Client: The target is a calcium-binding protein from Clostridiaceae.

Target sequence: MQWDIECKQDERIYNVIKDVEDSDYMGVMNEWGAYLNKNMKFPFEAIVAENEVYYPIEYGDILKVIRISMIDDLHGVIVDVQKGKHNCTIELCQLETNGENKQLLDDYNMWFSNM

Starting minibinder sequence: MTALEREFDAILERLRGLEPDPAGPVASVEAAFREMQQAVDAVVKRFEETGEVPDGDLEKQARQLRRELRKEAKAAIRRILAQ

Structure prediction before any mutation:
């Protein structure tokens, strides 16, 4: 997979995707899923930073991210989350975090928004 | 407009013209998205074989189209789910 490298973030992203064929979008998503599952620490706190969300989730909500739920080439990585007593799913790309997983999430979101 | 641009516009318009299946409209949009990604791959392969566009420019244009296809498919799904 081709990816322009101009900074350290680009190098990290390239290293995730480099071994997958450019046309294998599900393969690239599977690599991201495996990489994030191996390196992220669950559970973690995240903030809903995008407006493409539905009840019970709202923009600005603080959620507990429990695990990666599923992977799909259109929606990307989908996670199981808790908002109080509600258990639901959300696209990982809707979230930001300031904790231990910040770099991993920022890298995934940069790639997913530009692929 | 270049030949590459015409091919890419045709692919995007196929997705925009989709009339989702009433029995399973989200799945029909998802299937169309995957079909359009395959169409992009086929166009890229043909242009690589002819040498008509430099590899860097071709790759960048293909990435832009793939991103646009994703945005259109997600927008279509959002409209369906909002009904």

Consultant: Every structure and outcome here is computed, with nothing measured in a lab.

Client: The first trial is R67K+K74I. What do those binder residues touch, and how does the variant fare?

Consultant: Arg67 lies against target Asn114 and Met115 and hydrogen-bonds to the Asn114 backbone. Lys74 touches target Leu74 and forms a salt bridge with Glu91. The variant is a far poorer predicted binder than the start, which remains the current lead. It has no reliable placement on the target. Isoleucine cannot keep the salt bridge, but either change could be responsible.

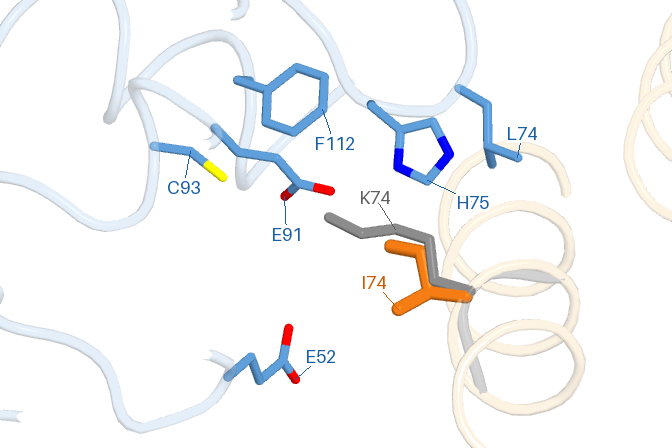
K74I overlaid on the earlier pose near target Leu74, Glu91 and Phe112, with the old side chain gray, the new one orange and target residues blue. In every panel, a dashed line is a polar contact in that particular model; the discussion ignores those that don't recur across predictions.

Client: What about R70H+A73M?

Consultant: Both binder residues touch target Leu74, and Arg70 also rests against target Phe112 and hydrogen-bonds to its backbone. The pair underperforms badly in silico, leaving the binding position uncertain. Histidine may be too short to reach that backbone, or methionine too bulky for alanine's space.

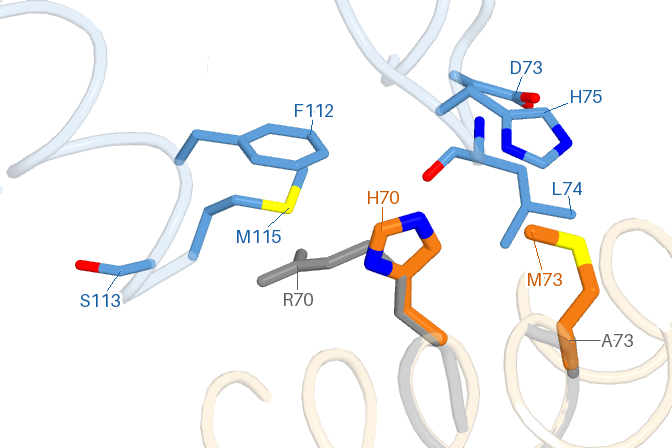
R70H+A73M overlaid on the earlier pose, near target Asp73, Leu74 and Phe112.

Client: How does E59D+R63K do?

Consultant: Binder Glu59 touches target Gln2 and sits near the similarly charged Asp22, while binder Arg63 forms a salt bridge with target Asp4. This is computed to be strongly unfavorable, with no dependable complex. Both charges are preserved, so reach or shape probably matters at one or both positions.

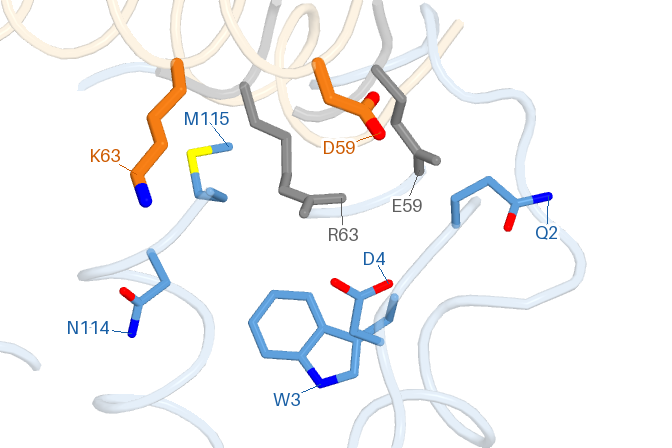
E59D+R63K overlaid on the earlier pose, near target Gln2, Trp3 and Asp4.

Client: And R63W+R66I?

Consultant: Binder Arg63 pairs with target Asp4, and binder Arg66 lies against target Tyr25 and hydrogen-bonds to it. The variant is a much poorer predicted binder and cannot be placed with confidence. Hydrophobic replacements plausibly sacrifice those polar links and remove positive charge facing an acidic surface, though their separate costs are unknown.

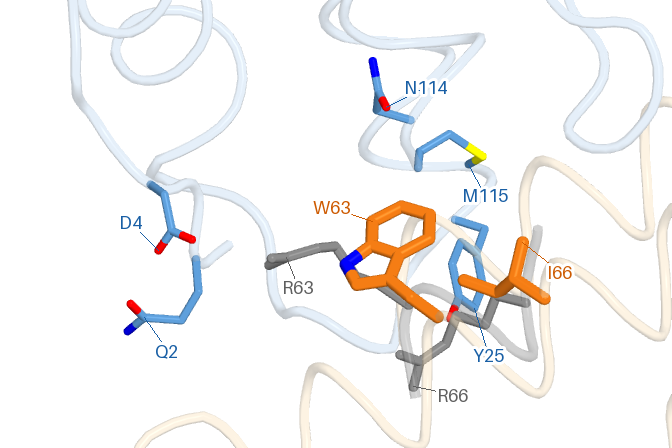
R63W+R66I overlaid on the earlier pose, near target Asp4, Tyr25 and Met115.

Client: What happens with F33R alone?

Consultant: Phe33, on the binder's second helix, sits against target Asp73 and Leu74. The change is computed to be highly unfavorable, and no trustworthy pose emerges. Arginine might seem suited to a neighboring aspartate, but this spot may need a compact ring against the loop more than a long, charged chain.

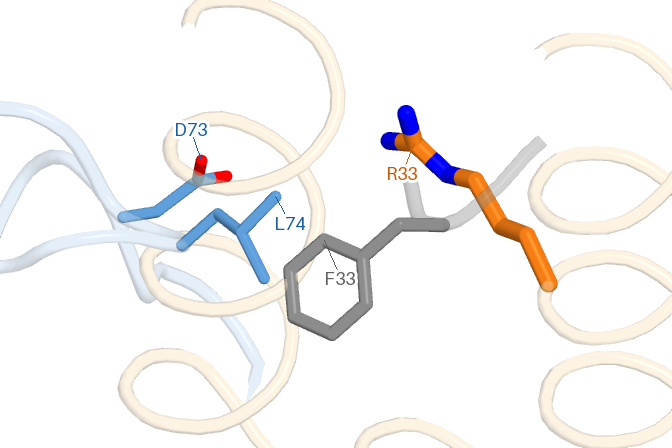
F33R overlaid on the earlier pose, beside target Asp73 and Leu74.

Client: What does E59D+R67K give?

Consultant: Binder Glu59 meets target Gln2, and binder Arg67 holds the other end of the target chain at Asn114 and Met115. The pair underperforms heavily in silico, without a settled binding position. Each change has appeared in another unfavorable pair, but neither alone, so the blame cannot be divided. Keeping the charges is evidently not enough.

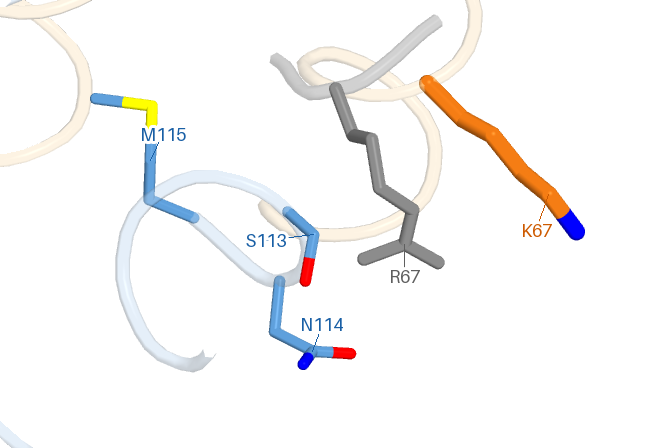
R67K overlaid on the earlier pose, beside target Ser113, Asn114 and Met115.

Client: How about R63Y+K74V?

Consultant: Binder Arg63 and Lys74 form salt bridges with target Asp4 and Glu91, respectively. This is a far poorer predicted binder, so the start is still the current lead. The pose is too uncertain to give contacts, but neither replacement is charged, making lost charge pairing a reasonable suspect.

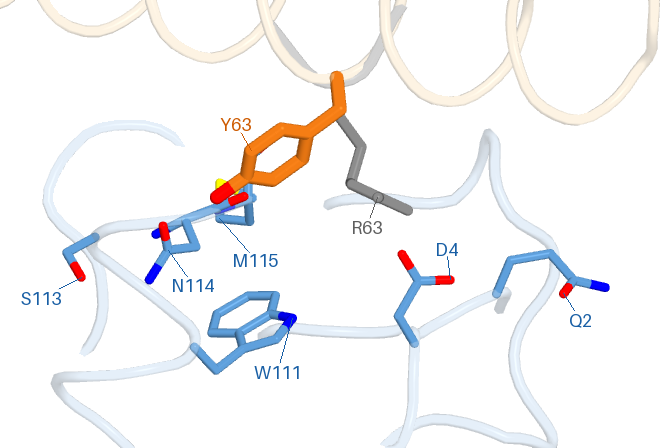
R63Y overlaid on the earlier pose, near target Gln2, Asp4 and Met115.

Client: What does Q37M do?

Consultant: Gln37, on the binder's second helix, touches target Tyr25 and hydrogen-bonds to it. The variant greatly outperforms the start in silico and becomes the current lead. Met37 keeps the contact without the hydrogen bond, suggesting that a flexible, nonpolar chain suits the aromatic ring better.

Elsewhere, binder Asp41 gains a hydrogen bond to target Ser23 and contact with Tyr25, and binder Arg70 bonds to the target's Leu74 backbone. Binder Arg67 loosens its hold on target Asn114. Some of the benefit may come from this wider adjustment.

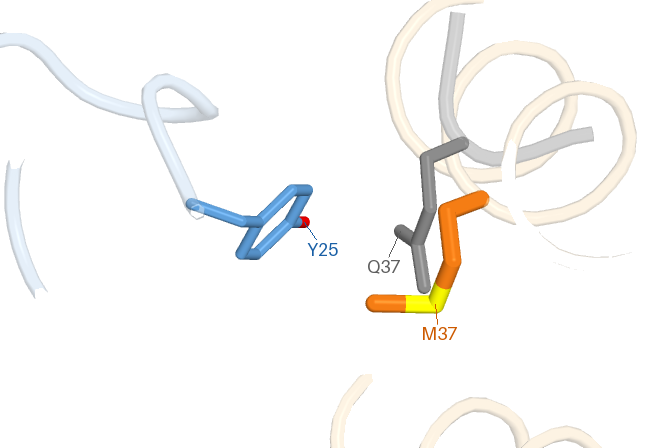
Q37M beside target Tyr25.

Client: And E13Q+L65V?

Consultant: Neither Glu13, on the binder's first helix, nor Leu65, on its third, consistently touches the target. The pair is computed to be very unfavorable against the current lead. The new residues make no lasting contact either, yet the pose shifts. Direct contacts do not explain this result; altered packing or stability of the binder's helices might.

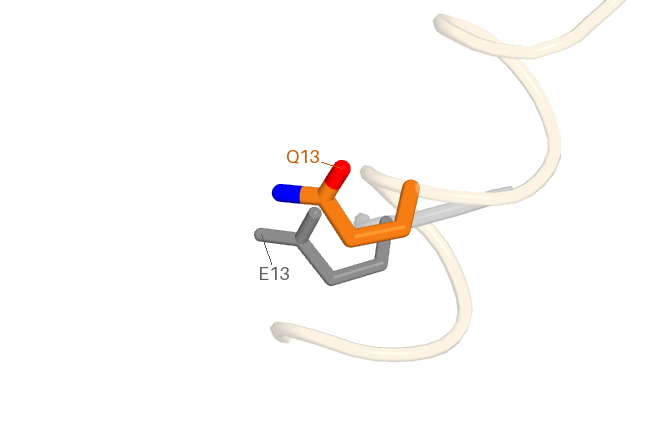
E13Q, with no target residue near enough to be drawn.

Client: How does R34D+R78Y compare?

Consultant: In the current lead, binder Arg34 forms a salt bridge with target Asp73, and binder Arg78 leans on target Tyr54. The variant performs about equally in silico and is not carried forward. Asp34 loses regular contact with the target, while Tyr78 settles against target Glu52 and Val53. Binder Arg67 regains its bond to target Asn114, but binder Asp41 loses its bonds to target Ser23 and Tyr25. Gains may offset losses, or the salt bridge may be dispensable.

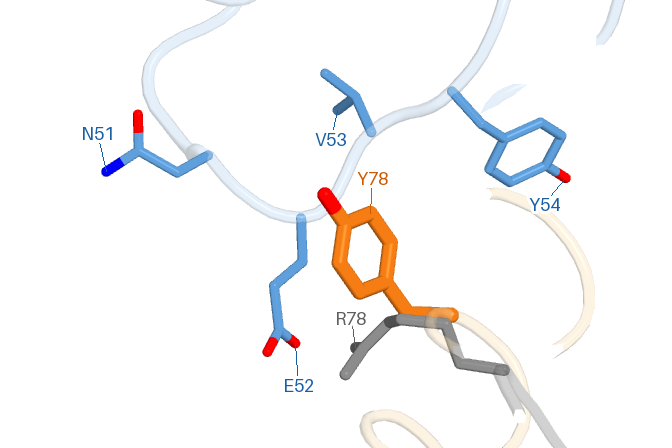
R78Y beside target Asn51, Glu52, Val53 and Tyr54.

Client: What about R66H?

Consultant: Binder Arg66 lies along target Tyr25 and hydrogen-bonds to it. This single change makes a much poorer predicted binder, with no credible docking arrangement. Histidine is shorter and mostly neutral, so it probably cannot supply arginine's reach or charge.

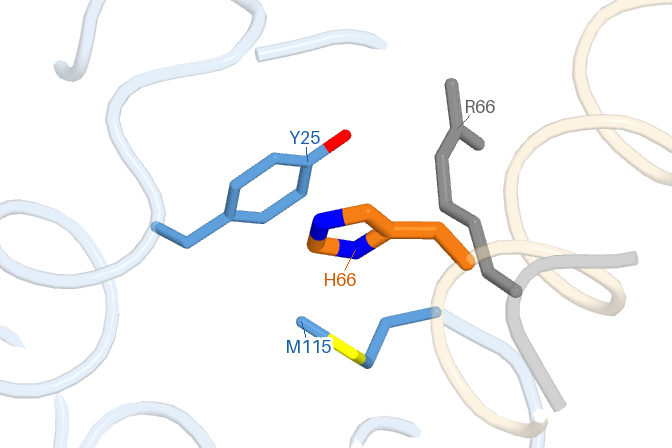
R66H overlaid on the earlier pose, near target Tyr25 and Met115.

Client: And R66M+R67L?

Consultant: Binder Arg66 engages target Tyr25, while binder Arg67 only grazes target Ser113 and Asn114 in the current lead. The pair underperforms severely in silico, and its placement is unresolved. Methionine offers length without arginine's charged, hydrogen-bonding tip, which may be the problem, although Leu67 could contribute.

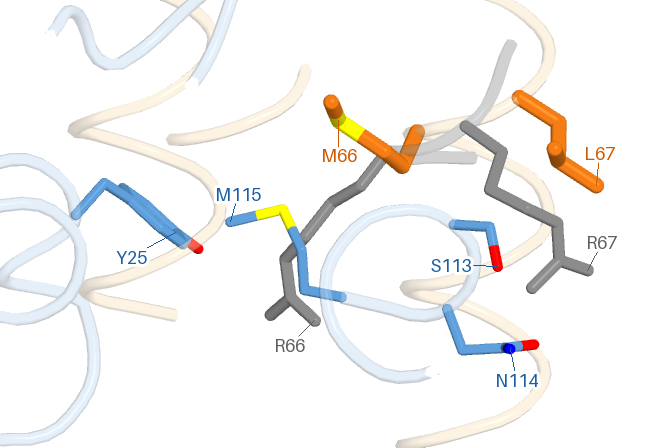
R66M+R67L overlaid on the earlier pose, near target Tyr25, Asn114 and Met115.

Client: What comes of F33H+K60R?

Consultant: Binder Phe33 rests on target Asp73 and Leu74, while binder Lys60 has no persistent target partner. The result is a far better predicted binder, and both changes join Q37M in the current lead. His33 keeps the packing and adds a hydrogen bond to target Asp73, whereas Arg60 just brushes target Asp4. Binder Glu30 gains a hydrogen bond to target His75, as does the backbone of binder Arg34 to target Asp73, although binder Asp41 loses bonds to target Ser23 and Tyr25.

A ring that can also hydrogen-bond plausibly suits this loop, which fits arginine's poor showing at position 33. Still, neither change is tested alone.

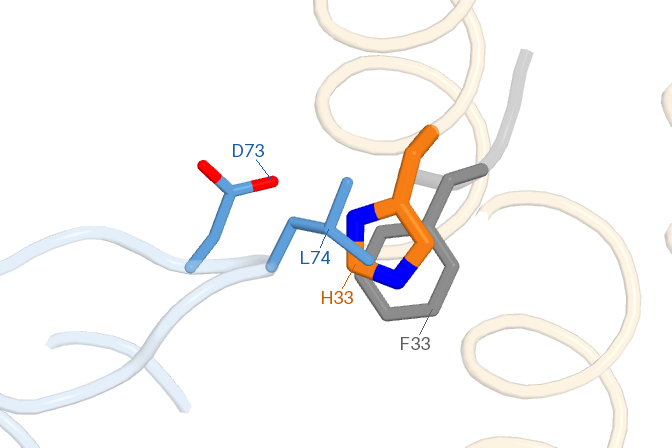
F33H beside target Asp73 and Leu74.

Client: How does R66S fare?

Consultant: Binder Arg66 now hydrogen-bonds to the backbone of target Asp22 while still touching Tyr25. The change is computed to be sharply unfavorable and yields no reliable pose. Serine is probably too short to span those partners. As with histidine, being polar does not appear sufficient.

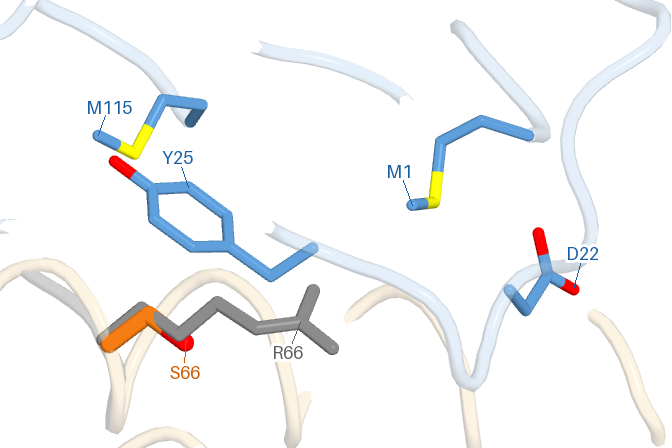
R66S overlaid on the earlier pose, near target Asp22, Tyr25 and Met115.

Client: What about E59S+K71A?

Consultant: Binder Glu59 touches target Met1, Gln2 and Asp22, putting negative charges close together. Binder Lys71 makes no regular target contact. The variant outperforms the current lead in silico and replaces it, keeping the earlier changes. Ser59 touches only target Gln2, Ala71 stays off the interface, and binder Arg60 gains a salt bridge with target Asp4. Relief of charge repulsion is a plausible reason, and one the earlier E59D would not offer, though K71A may also contribute.

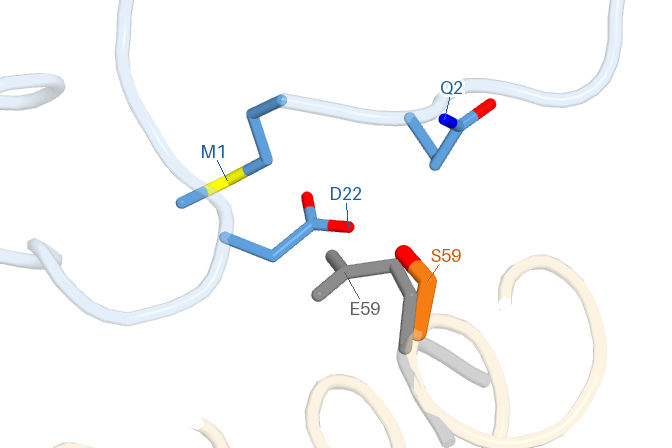
E59S near target Met1, Gln2 and Asp22.

Client: What happens with D41M+R78W?

Consultant: Binder Asp41 touches target Ser23 and hydrogen-bonds to the Tyr25 backbone, while binder Arg78 now forms a salt bridge with target Glu52. This is a much poorer predicted binder. Met41 keeps only the Ser23 contact, and Trp78 lies against target Glu52 and Tyr54. Binder His33 and Arg34 also lose hydrogen bonds to target Asp73. Packing seemingly fails to replace the polar links. Since tyrosine at 78 is tolerated in another pair, D41M is a suspect, but tryptophan's bulk could matter too.

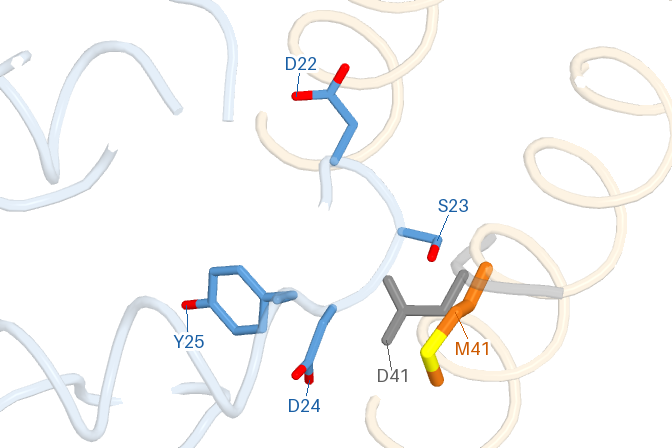
D41M beside target Asp22, Ser23, Asp24 and Tyr25.

Client: And S59N?

Consultant: Binder Ser59 touches target Gln2. The change is computed to be roughly neutral, so the current lead keeps serine. Asn59 makes the same contact, while target Met115 trades contact with binder Arg67 for Arg66, and binder Arg63 loses a bond to the target's Gln2 backbone. Either small, uncharged polar residue seems acceptable here.

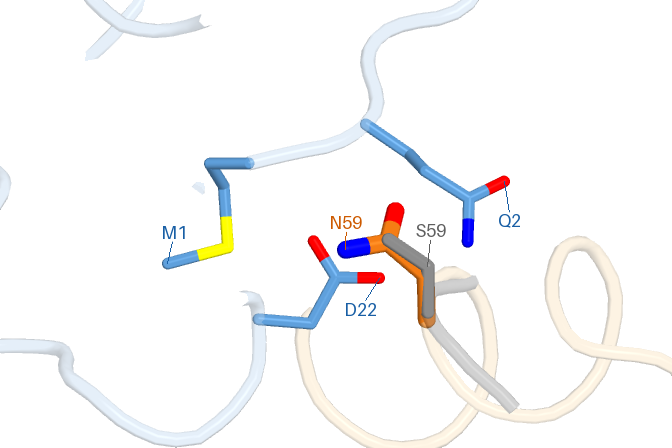
S59N near target Met1, Gln2 and Asp22.

Client: Which design ranks highest overall?

Consultant: The one carrying F33H+Q37M+E59S+K60R+K71A. It is a far better predicted binder than the start, with a confidently modelled interface.

Final sequence: MTALEREFDAILERLRGLEPDPAGPVASVEAAHREMMQAVDAVVKRFEETGEVPDGDLSRQARQLRRELRAEAKAAIRRILAQ

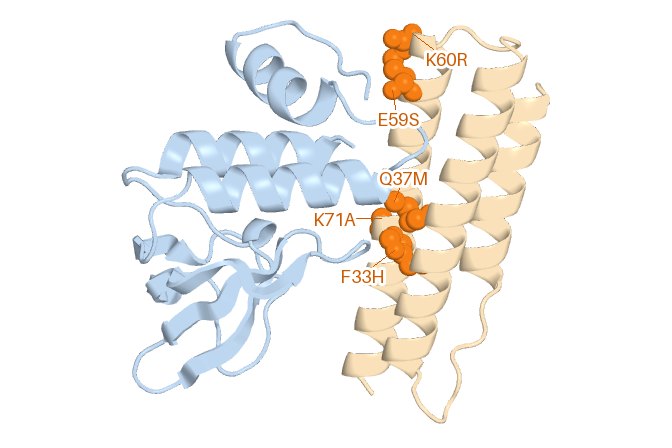
The whole final complex, with the target pale blue, the binder pale orange and the side chains that differ from the start as orange spheres.

Client: So what does this target want from a binder?

Consultant: The predictions favor a positively charged third helix facing the acidic target. Arginine at binder position 66, reaching target Asp22 and Tyr25, has the clearest support. Binder Arg60 and Arg63 pair with target Asp4, and binder Lys74 with target Glu91. Binder Arg67 and Arg70 bond to the target backbone at Asn114 and Phe112, and the binder's small Ala73 fits against target Leu74. Support for those positions comes only from combined changes.

On the binder's second helix, the predictions favor methionine at 37 against target Tyr25, and a ring at 33, probably best as histidine, against target Asp73 and Leu74. Aspartate at binder position 41 seems worth keeping, while 34 and 78 show some tolerance when changed together. Back on the third helix, position 59 appears to prefer a small, neutral polar side chain.

The predictions argue against shortening binder Arg66 or putting arginine at 33 and, less directly, against placing an acid at 59, trading the third helix's central basic residues for hydrophobic ones, or assuming that a replacement of the same charge is harmless.